# Fitting a minibinder to a stress-response A/B barrel protein

How do you grip a surface that is oily in the middle and charged at the edges? That is the problem posed by this site on a stress-response A/B barrel domain-containing protein from Verrucomicrobiota. Nonpolar side chains must be covered without stranding their polar neighbours away from water.

The target: MMHLASLTRKLMFLPNACTNTIALRIVTAMFSHVVIFWTQTDVPNATEQLLAGAEKYLKPCPGVLHYHCGRMADSHRDVVDQSYQVALNLVFEDRAAQDDYQTHPLHVEFVEKIFKTCCERVVVYDFEN

Our starting binder, 63 residues long: QTWEEMTEGLSGEQRARAVARRARLEPIYRELFLEKLRAQGKSSASAEDEEKFEELLPLLFLV

Computed backbone of the complex, before any changes:
């Protein structure tokens, strides 16, 4: 009688060749979570707190493949929105990874301690391939 | 922002997905909230604690 362990060993001995072939045939989906924050005008250093909070609570979240959080850049063309203060760009492997991020305790702490206090408006752009 | 405001203008299919996602995630958020209360030495949520959770919940779905 063949045990499940025997089947598992067979699958593990083809990881590189099979993995590379599967990855090339399956379009690697990425899920981007872009968040644009307008900070509270009556909170001292709201922008700094938001930047530090994202670094502390969001960057360490499991499943974050790419993290970029920064101040609005000084860029002057008619289509460039310059009304916000902070932008966050997180990339995940897929939608399920982003869902896991949303219920992670670190994300909850960020919302409770940073977002609720420092932000008056938010816009989110989620996109995927 | 209320749930109704967040789902305004969605198609029937989009709204069904949003409702299903809320039903899946909200109990997880509630368990995390209860764990935090237990860490503070509380055995259950007070009315004030429940009000704080209800205030936080839509923000958790927003970002």
């Amino acid at each position: 009688m063949m045990h499940l362990a025997s089947l598992t060993r067979k699958l593990m001995f083809l990881p590189n060749a099979c993995t590379n072939t599967i990855a090339l045939r399956i379009v690697t989906a990425m899920f981007s979570h872009v968040v644009i924050f307008w900070t509270q005008t009556d909170v001292p250093n709201a922008t700094e707190q938001l930047l530090a909070g994202a670094e502390k609570y969001l960057k360490p979240c499991p499943g974050v493949l790419h993290y970029h959080c920064g101040r609005m850049a000084d860029s002057h063309r008619d289509v460039v929105d310059q009304s916000y203060q902070v932008a966050l760009n997180l990339v995940f492997e897929d939608r399920a990874a982003q869902d896991d991020y949303q219920t992670h305790p670190l994300h909850v702490e960020f919302v409770e301690k940073i977002f609720k206090t420092c932000c008056e408006r938010v816009v989110v752009y989620d996109f995927e391939n | 922002q209320t749930w109704e405001e967040m789902t305004e203008g969605l198609s029937g299919e989009q709204r069904a997905r949003a409702v299903a996602r809320r039903a899946r995630l909200e109990p997880i958020y509630r368990e995390l909230f209860l764990e935090k209360l237990r860490a503070q030495g509380k055995s259950s949520a007070s009315a004030e604690d429940e009000e704080k959770f209800e205030e936080l919940l839509p923000l958790l779905f927003l970002v």

The binder's second helix meets target residues from D99 to E112, while its third helix and tail cover V108, V111, F115 and V122. Every structure and every verdict on binding here comes from computation, not measurement.

Each trial mutates the working design, the best so far, which is initially our starting binder. Mutated positions always belong to the binder, and their partners to the target.

## I28L/K36T/L56F/V63I

I28 rests on T103, K36 pairs with E109 and E112, and L56 covers V111 and E112. The terminal V63 touches F115 and V122, its backbone hydrogen-bonding to H33 and Q102. After these four mutations, the binder is predicted to hold on far more loosely. No reliable pose emerges, so we cannot separate lost charge from poor fit.

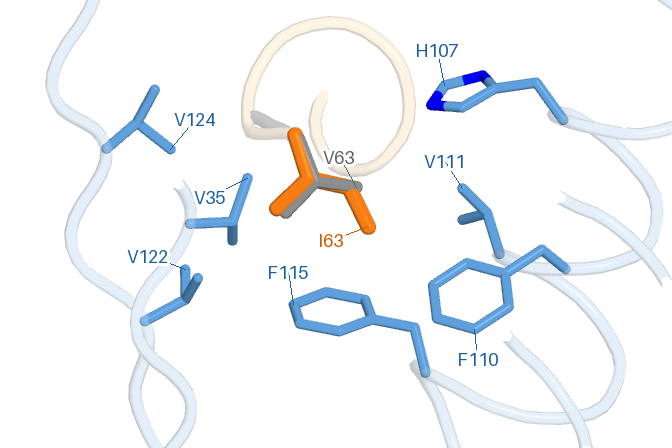
V63I near target V35, V111, F115 and V122, with the old side chain gray, the new one orange and target residues blue. Each close-up shows one of several predicted models, with close polar atoms joined by dashes; only those that persist from model to model count as bonds in the text.

## K36Q/L62F

K36 bridges two glutamates, and L62 lies against F115 and V122. As a result of this pair, predicted affinity drops sharply. The model cannot place the binder convincingly. Glutamine lacks lysine's charge and phenylalanine may be too bulky; either could be responsible.

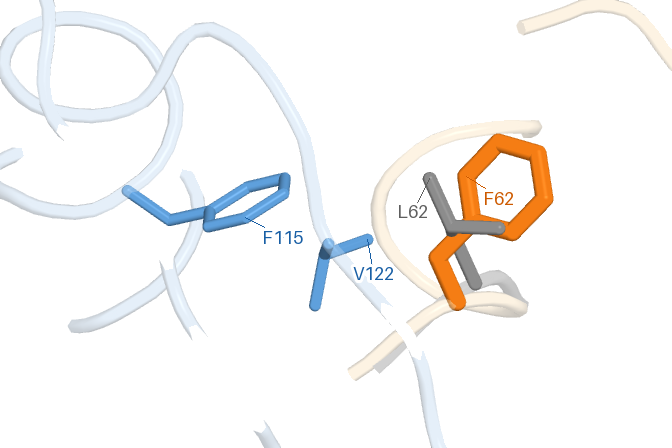
L62F beside target F115 and V122.

## R21L/R24K/Y29L/V63T

Both arginines pair with D99. R21 and Y29 hydrogen-bond to Q102, Y29 also touches T103 and V108, and V63 sits on F115 and V122. Here the computed consequence is much worse binding, with no trustworthy pose. Leucine side chains cannot make those polar bonds, which may contribute.

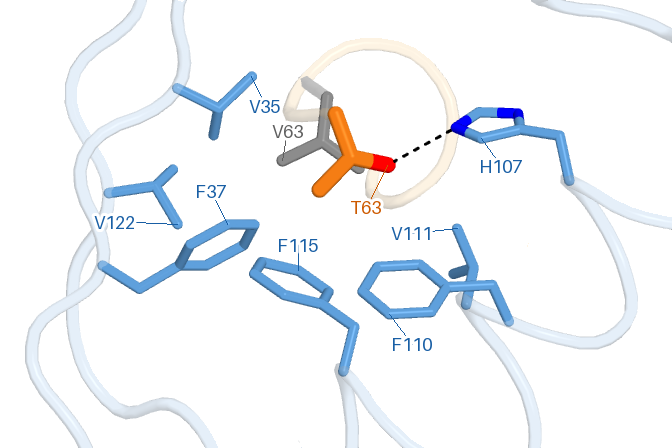
V63T among target V35, F37, F115 and V122.

## R21H/K36H/V63N

R21 and K36 form salt bridges, while V63 meets nonpolar side chains. Modeling suggests that the binder loses much of its affinity, and its position becomes uncertain. Histidine is shorter and mostly neutral, and asparagine is plausibly too polar for valine's spot.

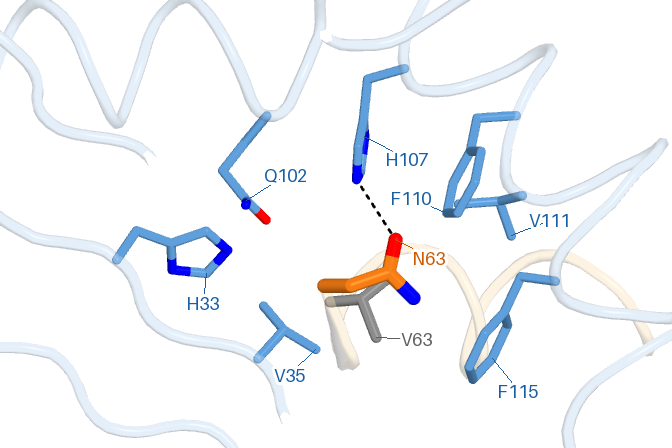
V63N near target H33, V35 and F115.

## K36Y/E55I/L59M/V63A

K36 pairs with E109 and E112, and E55 with K116. L59 covers F115 and K116, and V63 covers F115 and V122. With these mutations, the binder may well bind far less avidly. There is no dependable pose, though removing charges and shrinking the tail could both matter.

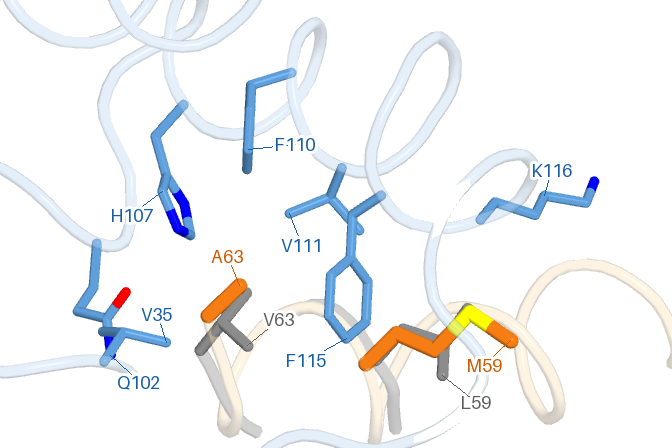
V63A and L59M near target V111, F115 and K116.

## L25F/L32Q/E51A

L25 touches T103, L32 only grazes T103, P105 and V108, and E51 has no lasting partner. This variant shows better predicted binding and becomes the working design. F25 spreads across D99, Q102 and T103. Q32 rests on P105 and hydrogen-bonds to the backbone of T103, while A51 stays clear. Broader coverage and the new bond probably help, but neither is tested alone.

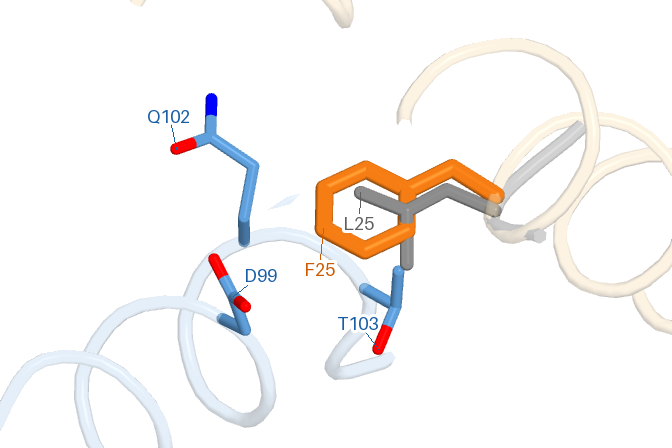
L25F beside target D99, Q102 and T103.

## T7I/E8A/A23E/L62M

Only L62 contacts the target, at F115 and V122. After these mutations, the modelled binder holds on more tightly, so we keep all four. M62 has the same partners, and the others still have none. Flexible methionine may fit more comfortably, but the contacts do not show why this works.

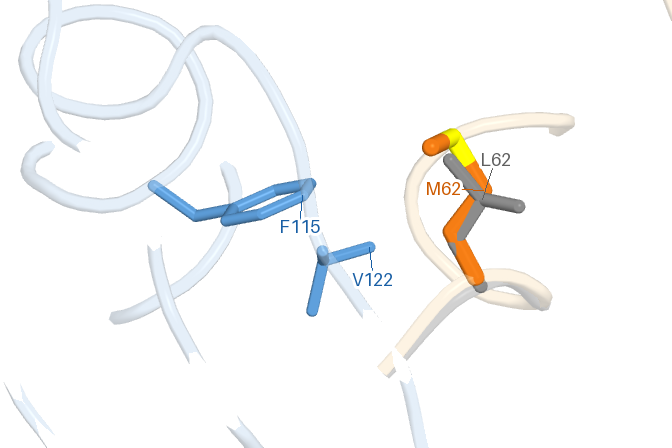
L62M against target F115 and V122.

## Y29I/V63A

Y29 bonds to the Q102 backbone and touches Q102, T103 and V108. V63 covers F115 and V122, its backbone now bonding to Q102 and H107. As a result of these mutations, computed affinity falls steeply.

I29 retains only T103. A63 keeps F115 but loses V122, and its backbone bonds to H33 instead. The binder's L59 also slips off F115. The smaller side chains seem to leave both patches underfilled.

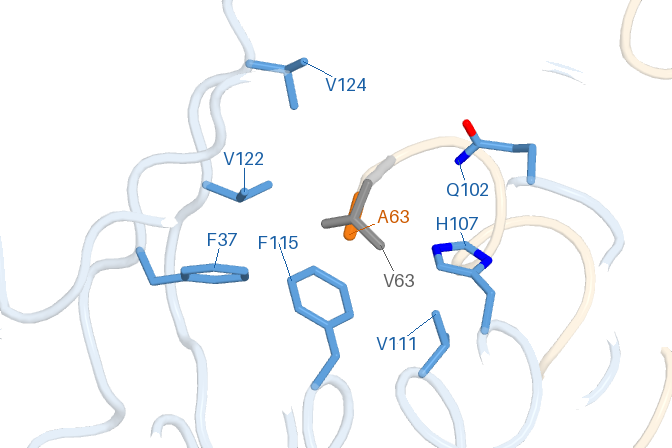
V63A near target Q102, H107, F115 and V122.

## A8E/E23A/E54L

None of these residues has a steady target contact, and the first two mutations restore starting residues. This time the prediction is that binding roughly holds. The replacements make no contacts either, consistent with tolerant positions. The working design stays.

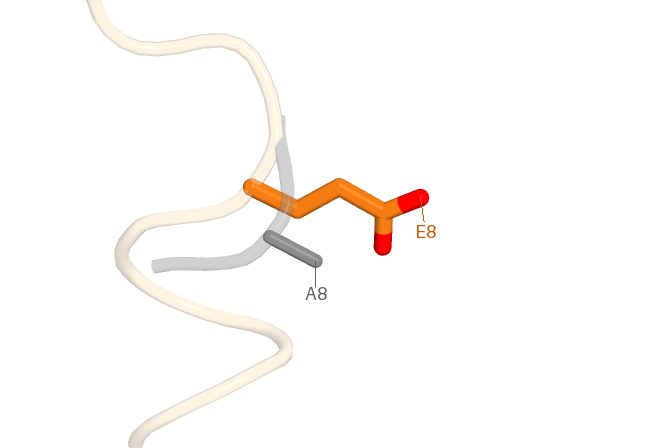
A8E, with no target residue close enough to draw.

## M6N/A16E

M6, in the first helix, and A16, in the second, both lack stable partners on the target. Modeling suggests that the binder gains affinity, and both mutations are carried forward. Neither new residue engages the target, so the contacts leave this gain unexplained.

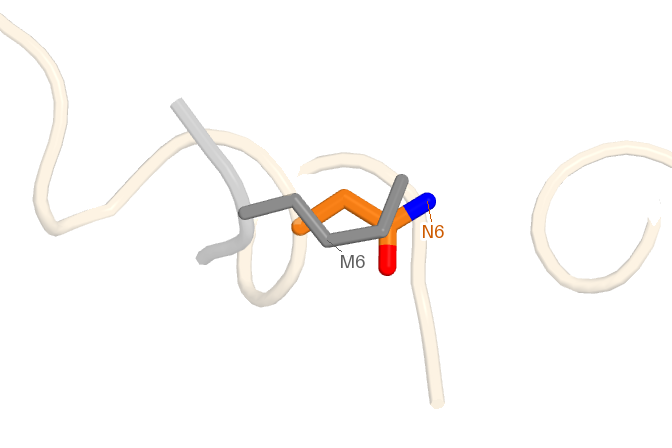
M6N, with no target residue near enough to show.

## F25Y/Y29F/Q32E

F25 covers D99, Q102 and T103, while Y29 and Q32 bond to the backbones of Q102 and T103. With these mutations, the binder is expected to bind far less avidly, and no credible pose remains. The changes look small, yet phenylalanine lacks tyrosine's hydroxyl, and charged glutamate cannot donate a hydrogen bond as glutamine does. Either loss might matter.

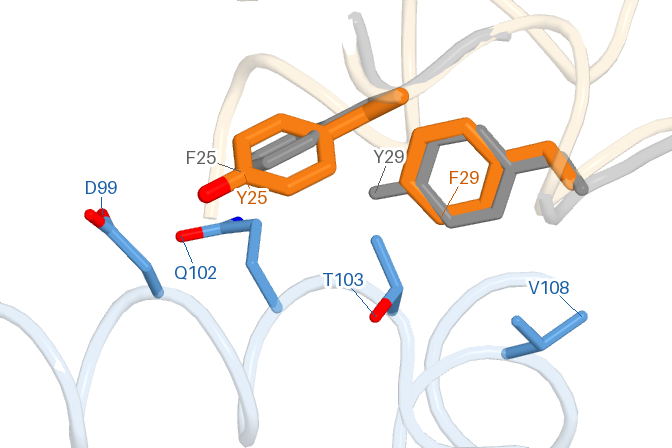
F25Y and Y29F beside target D99, Q102, T103 and V108.

## A8E/E23A/K52E

None of the three steadily touches the target. The variant shows poorer predicted binding. E52 now sits close to the target's E112, although the binder's V63 gains contact with F37. Since A8E and E23A appeared in an earlier neutral trial, repulsion between the glutamates is the likeliest explanation.

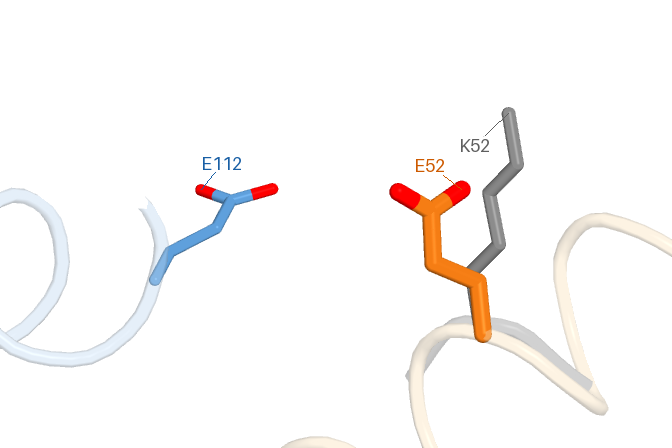
K52E near target E112.

## Y29F/L60A

Y29 bonds to the Q102 backbone and touches T103 and V108. L60 covers V108 and V111, and its backbone bonds to Q102. After this pair, the binder is predicted to hold on much more loosely.

F29 lies against Q102, T103 and V108 but loses the hydrogen bond. A60 keeps only its backbone bond, and the binder's V63 gains one to H33. The missing hydroxyl and the uncovered valines are both plausible costs.

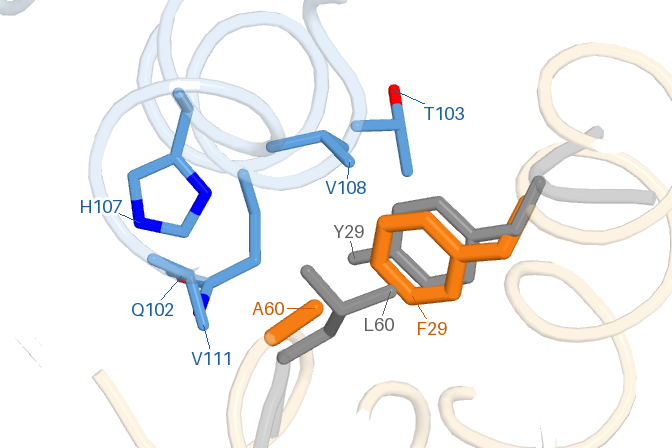
Y29F and L60A near target Q102, T103, V108 and V111.

## E55M/L56N/L60I/V63P

E55 pairs with K116, and L56, L60 and V63 cover the nonpolar stretch from V108 to V122. As a result of these mutations, predicted affinity decreases greatly, leaving no clear pose. Possible causes include the lost charge, a polar residue facing V111, and proline's missing backbone NH.

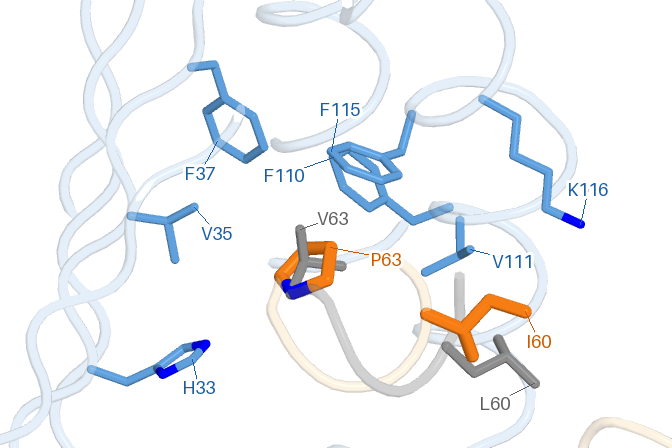
V63P and L60I near target V35, V111 and F115.

## R21K/R24L/E55K/M62F

The arginines pair with D99, E55 pairs with K116, and M62 rests on F115 and V122. Here the modelled consequence is far worse binding, without a reliable pose. K55 could repel K116, and L24 cannot form a salt bridge. Phenylalanine at 62 again accompanies a large loss, though never alone.

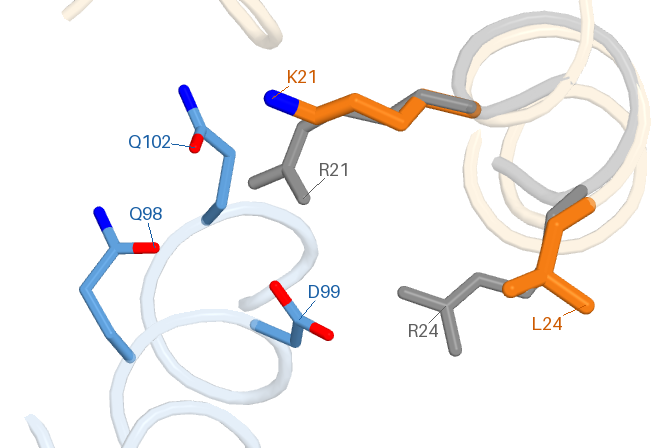
R21K and R24L near target Q98, D99 and Q102, with the variant laid onto the earlier design's pose.

## R24F/I28V/L60V/F61L

R24 pairs with D99, I28 touches T103, L60 covers V108 and V111, and F61 just brushes Q102. Modeling suggests that the binder loses a great deal of affinity.

F24 merely leans on D99, while the other replacements keep their partners. Elsewhere in the binder, R21 loses its salt bridge, and Y29 loses its Q102 bond and T103 contact. New links from K52 to E112 and V63 to H33 apparently cannot compensate for this unravelling around D99.

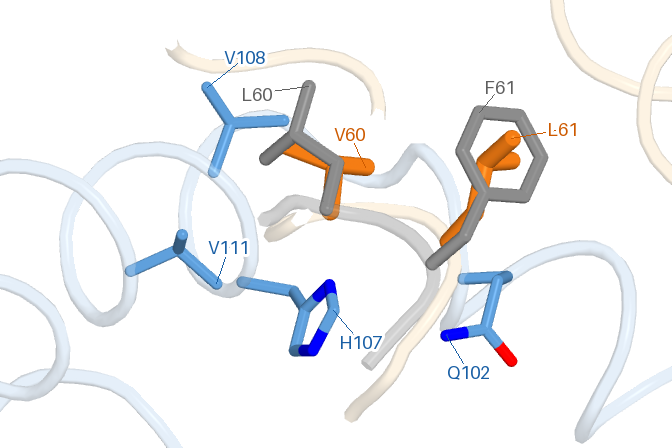
L60V and F61L near target Q102, H107, V108 and V111.

## What this target asks of a binder

The best design combines L25F/L32Q/E51A, T7I/E8A/A23E/L62M and M6N/A16E. It is predicted to bind far better than the start, with a confidently modelled interface.

Its sequence: QTWEENIAGLSGEQRERAVARRERFEPIYREQFLEKLRAQGKSSASAEDEAKFEELLPLLFMV

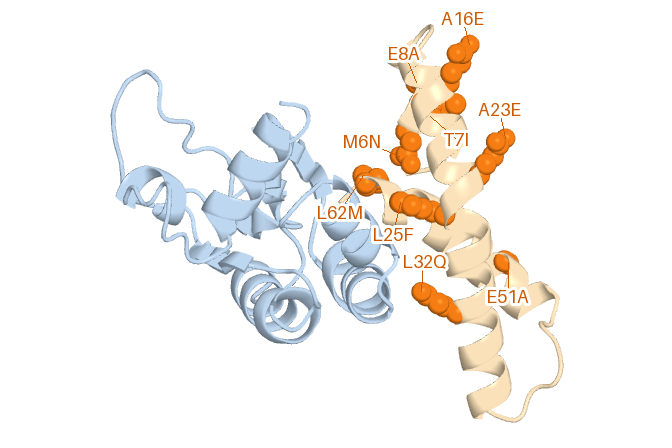
The final complex, with the target pale blue, the binder pale orange and side chains that differ from the start as orange spheres.

Because mutations always come in groups, preferences at single positions remain inferences. At the edges, the predictions favor complementary charges: binder R21 and R24 at target D99, K36 at E109 and E112, and E55 at K116. Around target Q102 and T103, they favor broad coverage from F25 and I28, with Y29 and Q32 hydrogen-bonding to the target's backbone.

Over the oily centre, they favor aliphatic side chains: leucines at binder positions 56, 59 and 60, methionine at 62, and valine at 63 against target F115 and V122. They argue against stripping the salt bridges, removing the Y29 hydroxyl, shrinking the nonpolar side chains or making them polar, and placing an acid beside target E112.